The binder covers a mixed surface on a bacterial guanylate cyclase domain-containing protein: helices that display leucine, valine and aromatic side chains, bordered by acidic residues on strands and a loop, and by several lysines and arginines. The binder itself is a helical miniprotein of 78 residues. All structures and binding changes here are computer predictions, not observations.

Target sequence: MLTKEQDKEIRLIVNNSLNKAERHWSNGGILLAKSEGISMESFNKSLDSEPSKIPGHSIVQDEETVIDEFVAFVADMRNSTQHLMCELSSKRAKASRLQRVYYETSALLPAIAKTVNFEGGNVTEYLGDGILALFRFNPNNPSESIYAAHDAAINVIGDTRNIVNEILRERYLLPDIDIGVGLAHSKTLVTLVGLEGEKHPKAFGECIFRATKLSGGKNEILADENVKNK

Starting binder: SERSPEEIFFKRAFIALLKEAVEASPEALARLIIALEELKEEGVKPSSPNIFEKMVEMTARVLNISEEEARERVSRYR

Each variant mutates the parent sequence, meaning the best binder so far, and is compared with it.

## Variant 1: E20R

What does E20R do, given that binder Glu20 has no steady contact with the target?

Result: Binding is expected to stay about the same, so the parent sequence stands. Arg20 forms a salt bridge with target Asp48, apparently to little benefit.

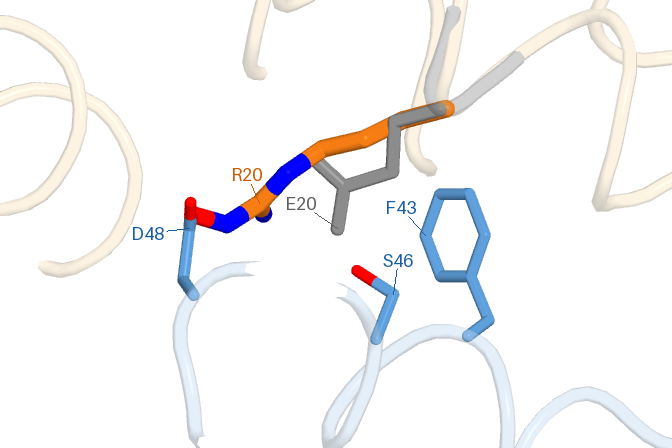
E20R near target Phe43, Ser46 and Asp48, with the old side chain gray, the new one orange and target residues blue. In every panel, a dashed line is a polar contact in that particular model; a bond that most other predictions lack is treated as absent in the text.

## Variant 2: K11L/K19T/L36K

Binder Lys11 pairs with target Asp76 and Asp129, Lys19 rests on target Tyr102, and Leu36 grazes target Leu98. How does K11L/K19T/L36K fare?

Result: It is expected to hurt badly. No reliable binding pose emerges, and no single mutation can be blamed.

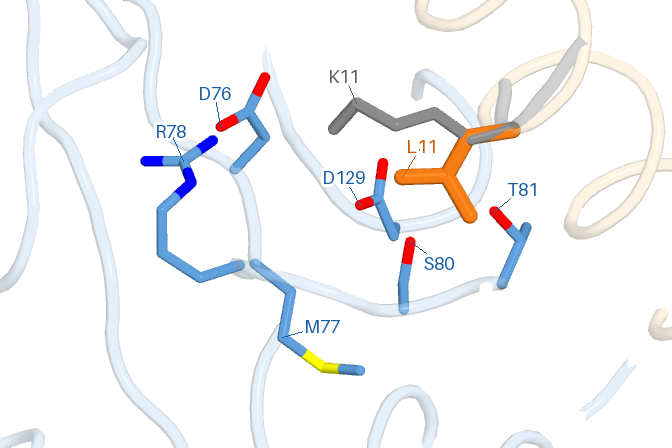
K11L laid onto the earlier design's pose, near target Asp76 and Asp129.

## Variant 3: S25T

Does S25T matter at a binder loop serine with no steady target partner?

Result: No real change is expected. Thr25 only brushes target Gly28 and Gly29.

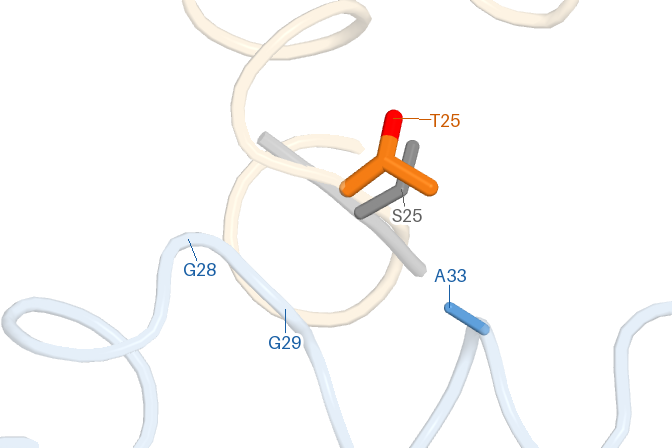
S25T beside target Gly28 and Gly29.

## Variant 4: K11Y/I15S/L36S

Binder Ile15 nestles against target residues including Val101, Thr105 and Gly128. What happens when K11Y/I15S/L36S replaces it along with salt-bridging Lys11 and lightly engaged Leu36?

Result: This is expected to be a weaker binder. The pose shifts, Tyr11 lies against target Thr81 and Leu84, and Ser15 retains only target Gly128 and Asp129. Lost hydrophobic packing may contribute.

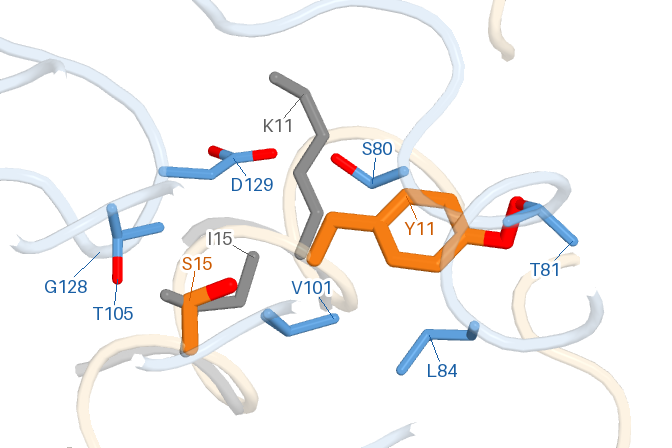
K11Y/I15S among target Thr81, Leu84, Val101 and Asp129.

## Variant 5: R12V/L29H/Y77W

Binder Arg12 and Tyr77 both touch target Leu127, while Leu29 meets target Trp25 and Gly28. What follows from R12V/L29H/Y77W?

Result: A much weaker binder is expected. Without a dependable pose, contacts cannot explain why.

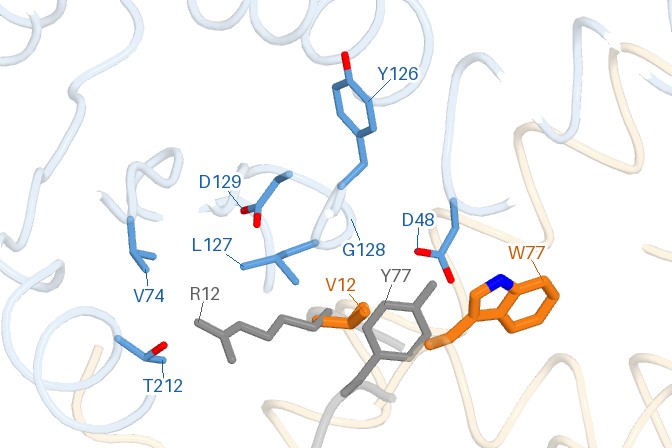
R12V/Y77W around target Leu127.

## Variant 6: P26F

Pro26, in the binder's second helix, sits against target Gly28 and Leu31. What does P26F do?

Result: This mutation alone is expected to hurt severely, and no convincing pose remains. Phenylalanine may be too bulky here, or proline may help shape the helix.

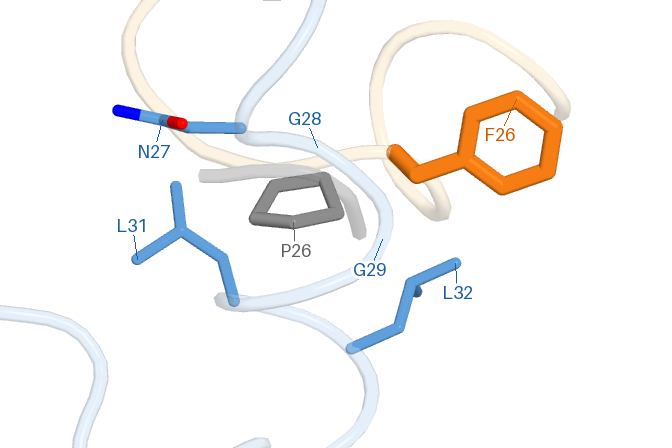
P26F beside target Gly28 and Leu31.

## Variant 7: R76E

Binder Arg76 forms a salt bridge with target Glu125. What if R76E reverses its charge?

Result: Predicted binding holds roughly level. Glu76 hydrogen-bonds to target His200 instead.

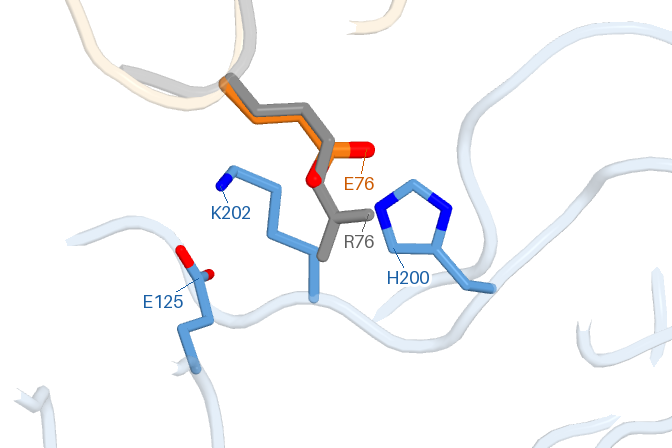
R76E near target Glu125 and His200.

## Variant 8: R76N

And if R76N replaces that same partner of target Glu125 with a neutral residue?

Result: Again, little difference is expected. Asn76 merely grazes target Lys202, suggesting that the original bridge contributes little.

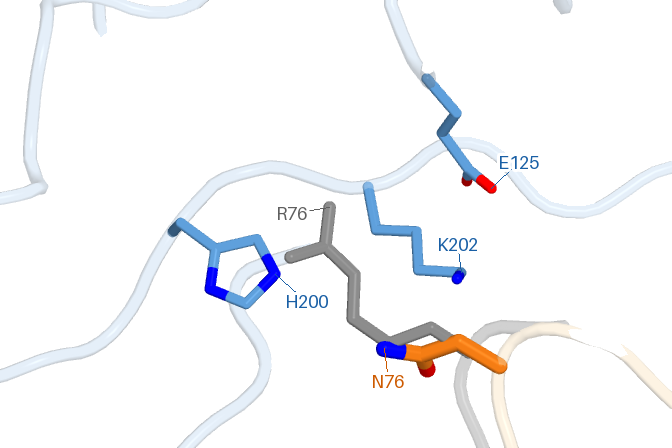
R76N near target Glu125 and Lys202.

## Variant 9: R3E

Binder loop residue Arg3 pairs with target Asp76 and hydrogen-bonds to target Ser215 and the Thr212 backbone, but lies near the target's like-charged Arg78. How does R3E fare?

Result: It is expected to hurt. Glu3 engages target Arg78 and Thr81, while binder Lys11 and Arg76 each lose a salt bridge. New pairings, including some elsewhere, apparently fail to compensate.

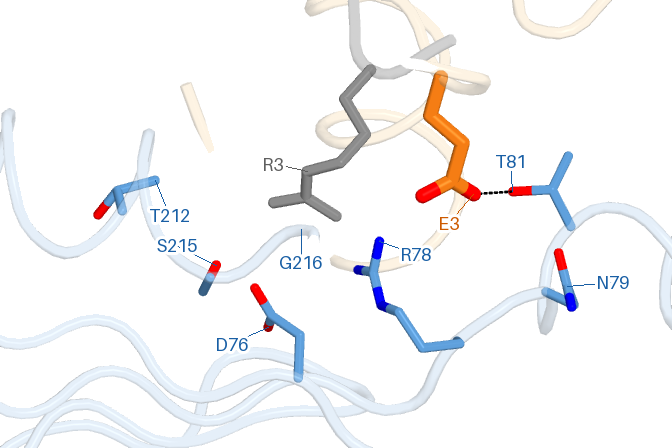
R3E among target Asp76, Arg78 and Ser215.

## Variant 10: K40A

Binder Lys40 hydrogen-bonds to the backbone of target Cys86, close to target Lys94. What does trimming it with K40A do?

Result: The effect is expected to be about neutral. Ala40 skims target Glu87, Leu88 and Lys91. Relief from charge repulsion may offset the lost bond.

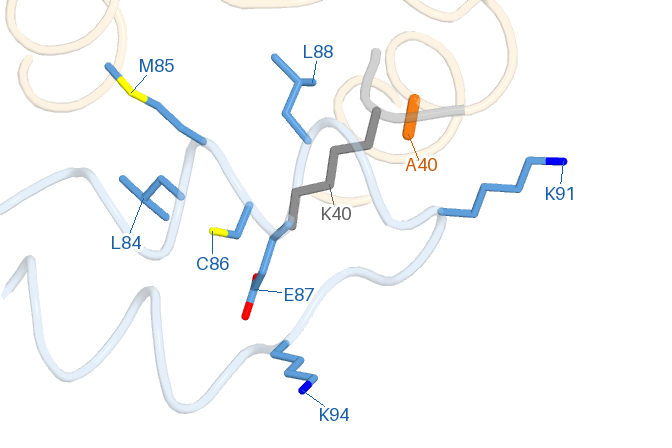
K40A near target Cys86 and Lys94.

## Variant 11: K19H

Lys19, on the binder's first helix, leans on target Tyr102. What comes of K19H?

Result: It is expected to help greatly, and it joins the parent sequence. In a shifted pose, His19 contacts target Met40, Tyr102, Thr105 and Ser106, hydrogen-bonding to Thr105. The compact polar ring probably fits this partly polar site better than a flexible lysine.

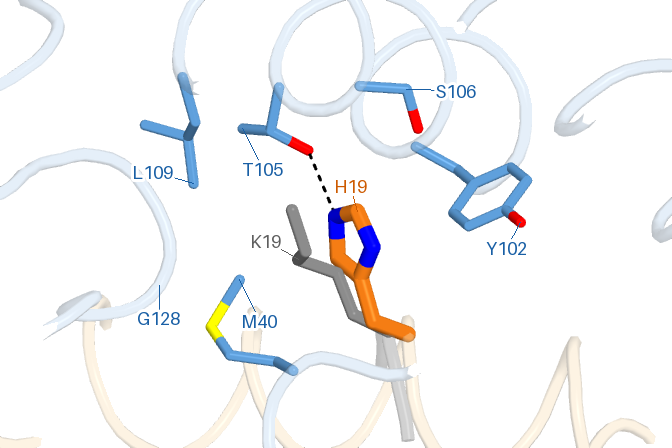
K19H among target Met40, Tyr102, Thr105 and Ser106.

## Variant 12: H19I/S25Y/R76N

Binder His19 now bonds to target Thr105, Ser25 brushes target Gly28 and Gly29, and Arg76 pairs with target Asp48 and Glu125. What about H19I/S25Y/R76N?

Result: Weaker binding is expected. The pose moves, and Ile19 touches only target Tyr102. Losing histidine is a plausible cause, though it is not isolated here.

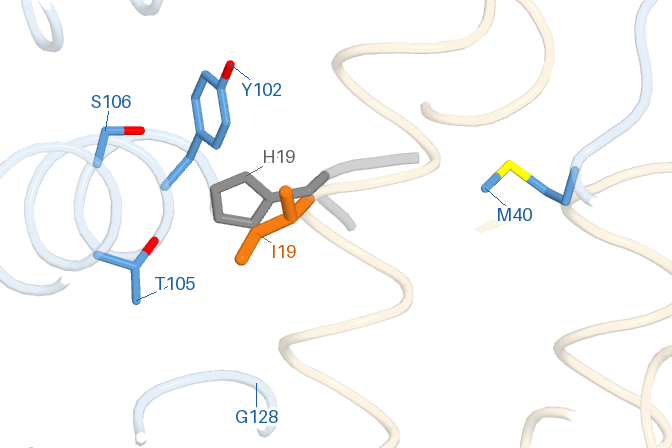
H19I near target Tyr102 and Thr105.

## Variant 13: E20R/K40E/R73K

Binder Glu20 and Arg73 both contact target Glu41, while Lys40 touches target Met85 and Cys86. How does E20R/K40E/R73K compare?

Result: This is expected to be a stronger binder, and all three mutations carry forward. Glu40 forms a salt bridge with target Lys94, while Arg20 and Lys73 have no steady partners. The bridge could explain the gain, but so could removing an acid beside target Glu41.

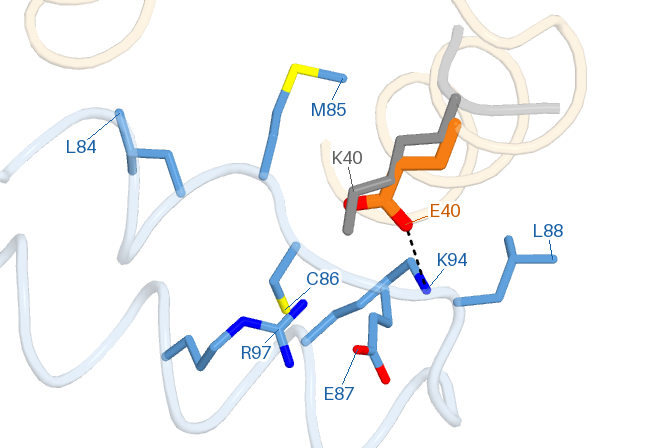
K40E near target Met85, Cys86 and Lys94.

## Variant 14: E41R

The binder's own Glu41 only just reaches target Leu88. Does E41R make a difference?

Result: It is expected to help, and the parent sequence takes it on. Arg41 makes the same glancing contact, so the contacts leave the gain unexplained.

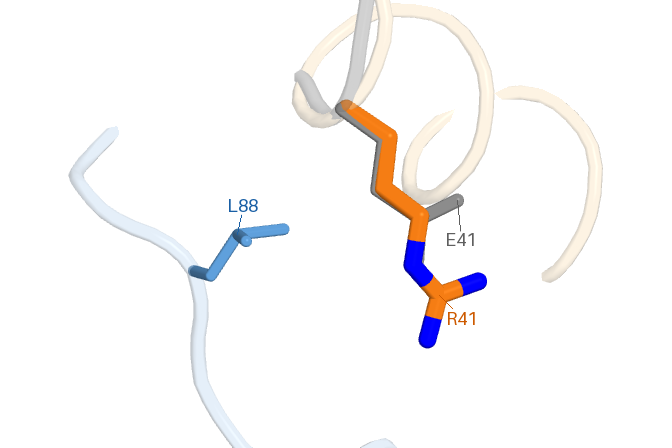
E41R beside target Leu88.

## Variant 15: L18F/H19R/E23N

Binder Leu18 fits against target Leu98, Val101 and Tyr102, His19 bonds to target Thr105, and Glu23 touches target His24. What does L18F/H19R/E23N bring?

Result: The combination is expected to hurt a great deal. Yet Phe18 adds target Trp25, and both Arg19 and Asn23 make hydrogen bonds. Binder Ile15 and Ile33 lose some contacts, so larger side chains may disturb the fit.

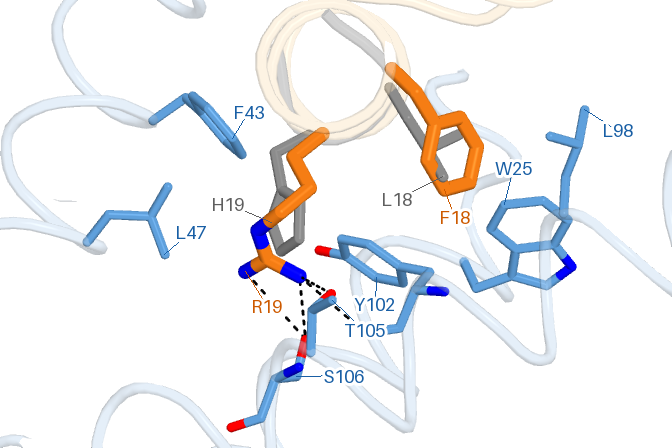
L18F/H19R among target Trp25, Tyr102 and Thr105.

## Variant 16: K11N

Binder Lys11 bridges target Asp76 and Asp129, close to target Arg78. What happens with K11N?

Result: Binding is expected to be much the same, and Lys11 stays. Asn11 hydrogen-bonds to target Thr81, which, with less repulsion, may balance the lost bridges.

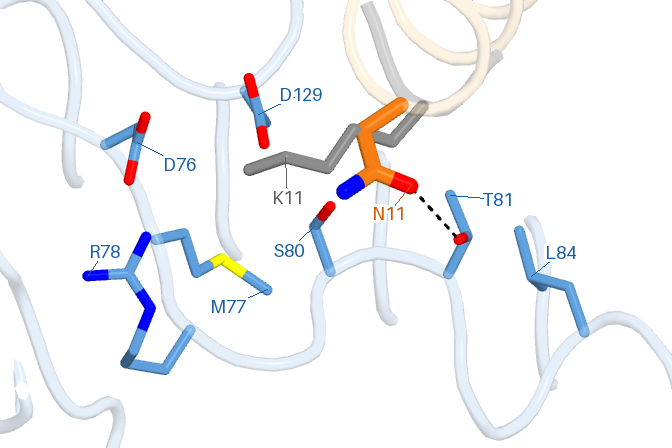
K11N near target Asp76, Thr81 and Asp129.

## Variant 17: F14M

Binder Phe14 lies against target Leu84 and Leu98. How does F14M compare?

Result: It is expected neither to help nor to hurt appreciably. Met14 keeps only target Leu84, hinting that a nonaromatic hydrophobic side chain suffices.

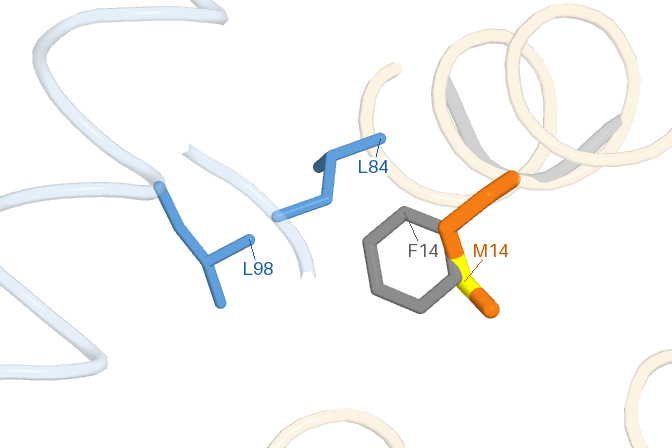
F14M beside target Leu84 and Leu98.

## Variant 18: E23N

Binder Glu23 rests on target His24. What does E23N do alone?

Result: Essentially no change is expected. Asn23 hydrogen-bonds to target His24 and touches target Ser39. This points toward L18F, H19R or a combined effect as the trouble in variant 15.

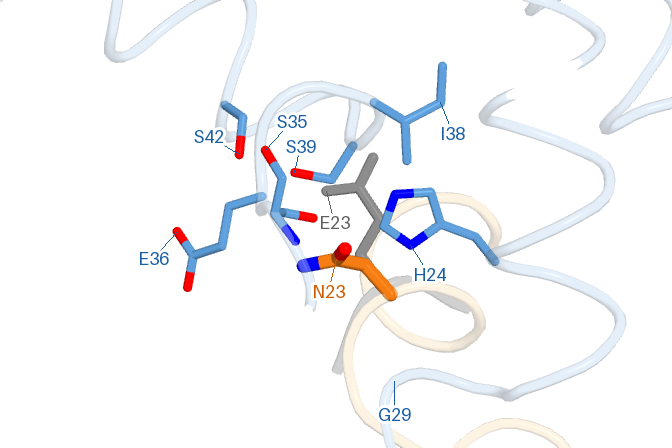
E23N near target His24 and Ser39.

## What this target wants

The best design is variant 14, which carries K19H/E20R/K40E/E41R/R73K and is expected to be a far stronger binder than the start.

Final binder: SERSPEEIFFKRAFIALLHRAVEASPEALARLIIALEELEREGVKPSSPNIFEKMVEMTARVLNISEEEAREKVSRYR

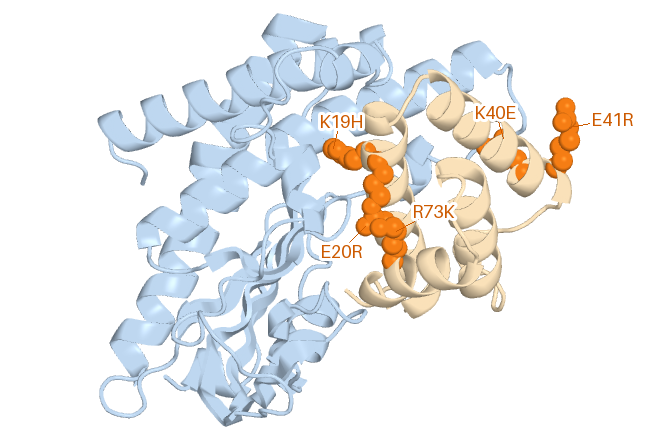
The final complex, with the target pale blue, the binder pale orange and the mutated side chains as orange spheres.

The predictions favor a hydrophobic face on the binder's first helix, with Phe14, Ile15 and Leu18 covering target Leu84, Leu98, Val101 and Tyr102. Methionine also serves at position 14. Beside this face, His19 gives the clearest single gain, probably by combining ring packing with a hydrogen bond to target Thr105. Every variant with threonine, isoleucine or arginine there fares worse, although each carries other mutations.

Charge preferences are local. The predictions favor binder Arg3 near target Asp76, and arginine at binder position 41 for unclear reasons. Glu40 facing target Lys94 looks suitable, but its support comes from a combined change. A salt bridge alone guarantees little, since binder Lys11 and Arg76 can each be replaced at little predicted cost.

The clearest things to avoid are glutamate at binder position 3 and phenylalanine in place of Pro26. The combined variants also suggest caution about shrinking Ile15 to a polar residue, enlarging positions 18 and 19 together, or changing Arg12, Leu29 and Tyr77 at once.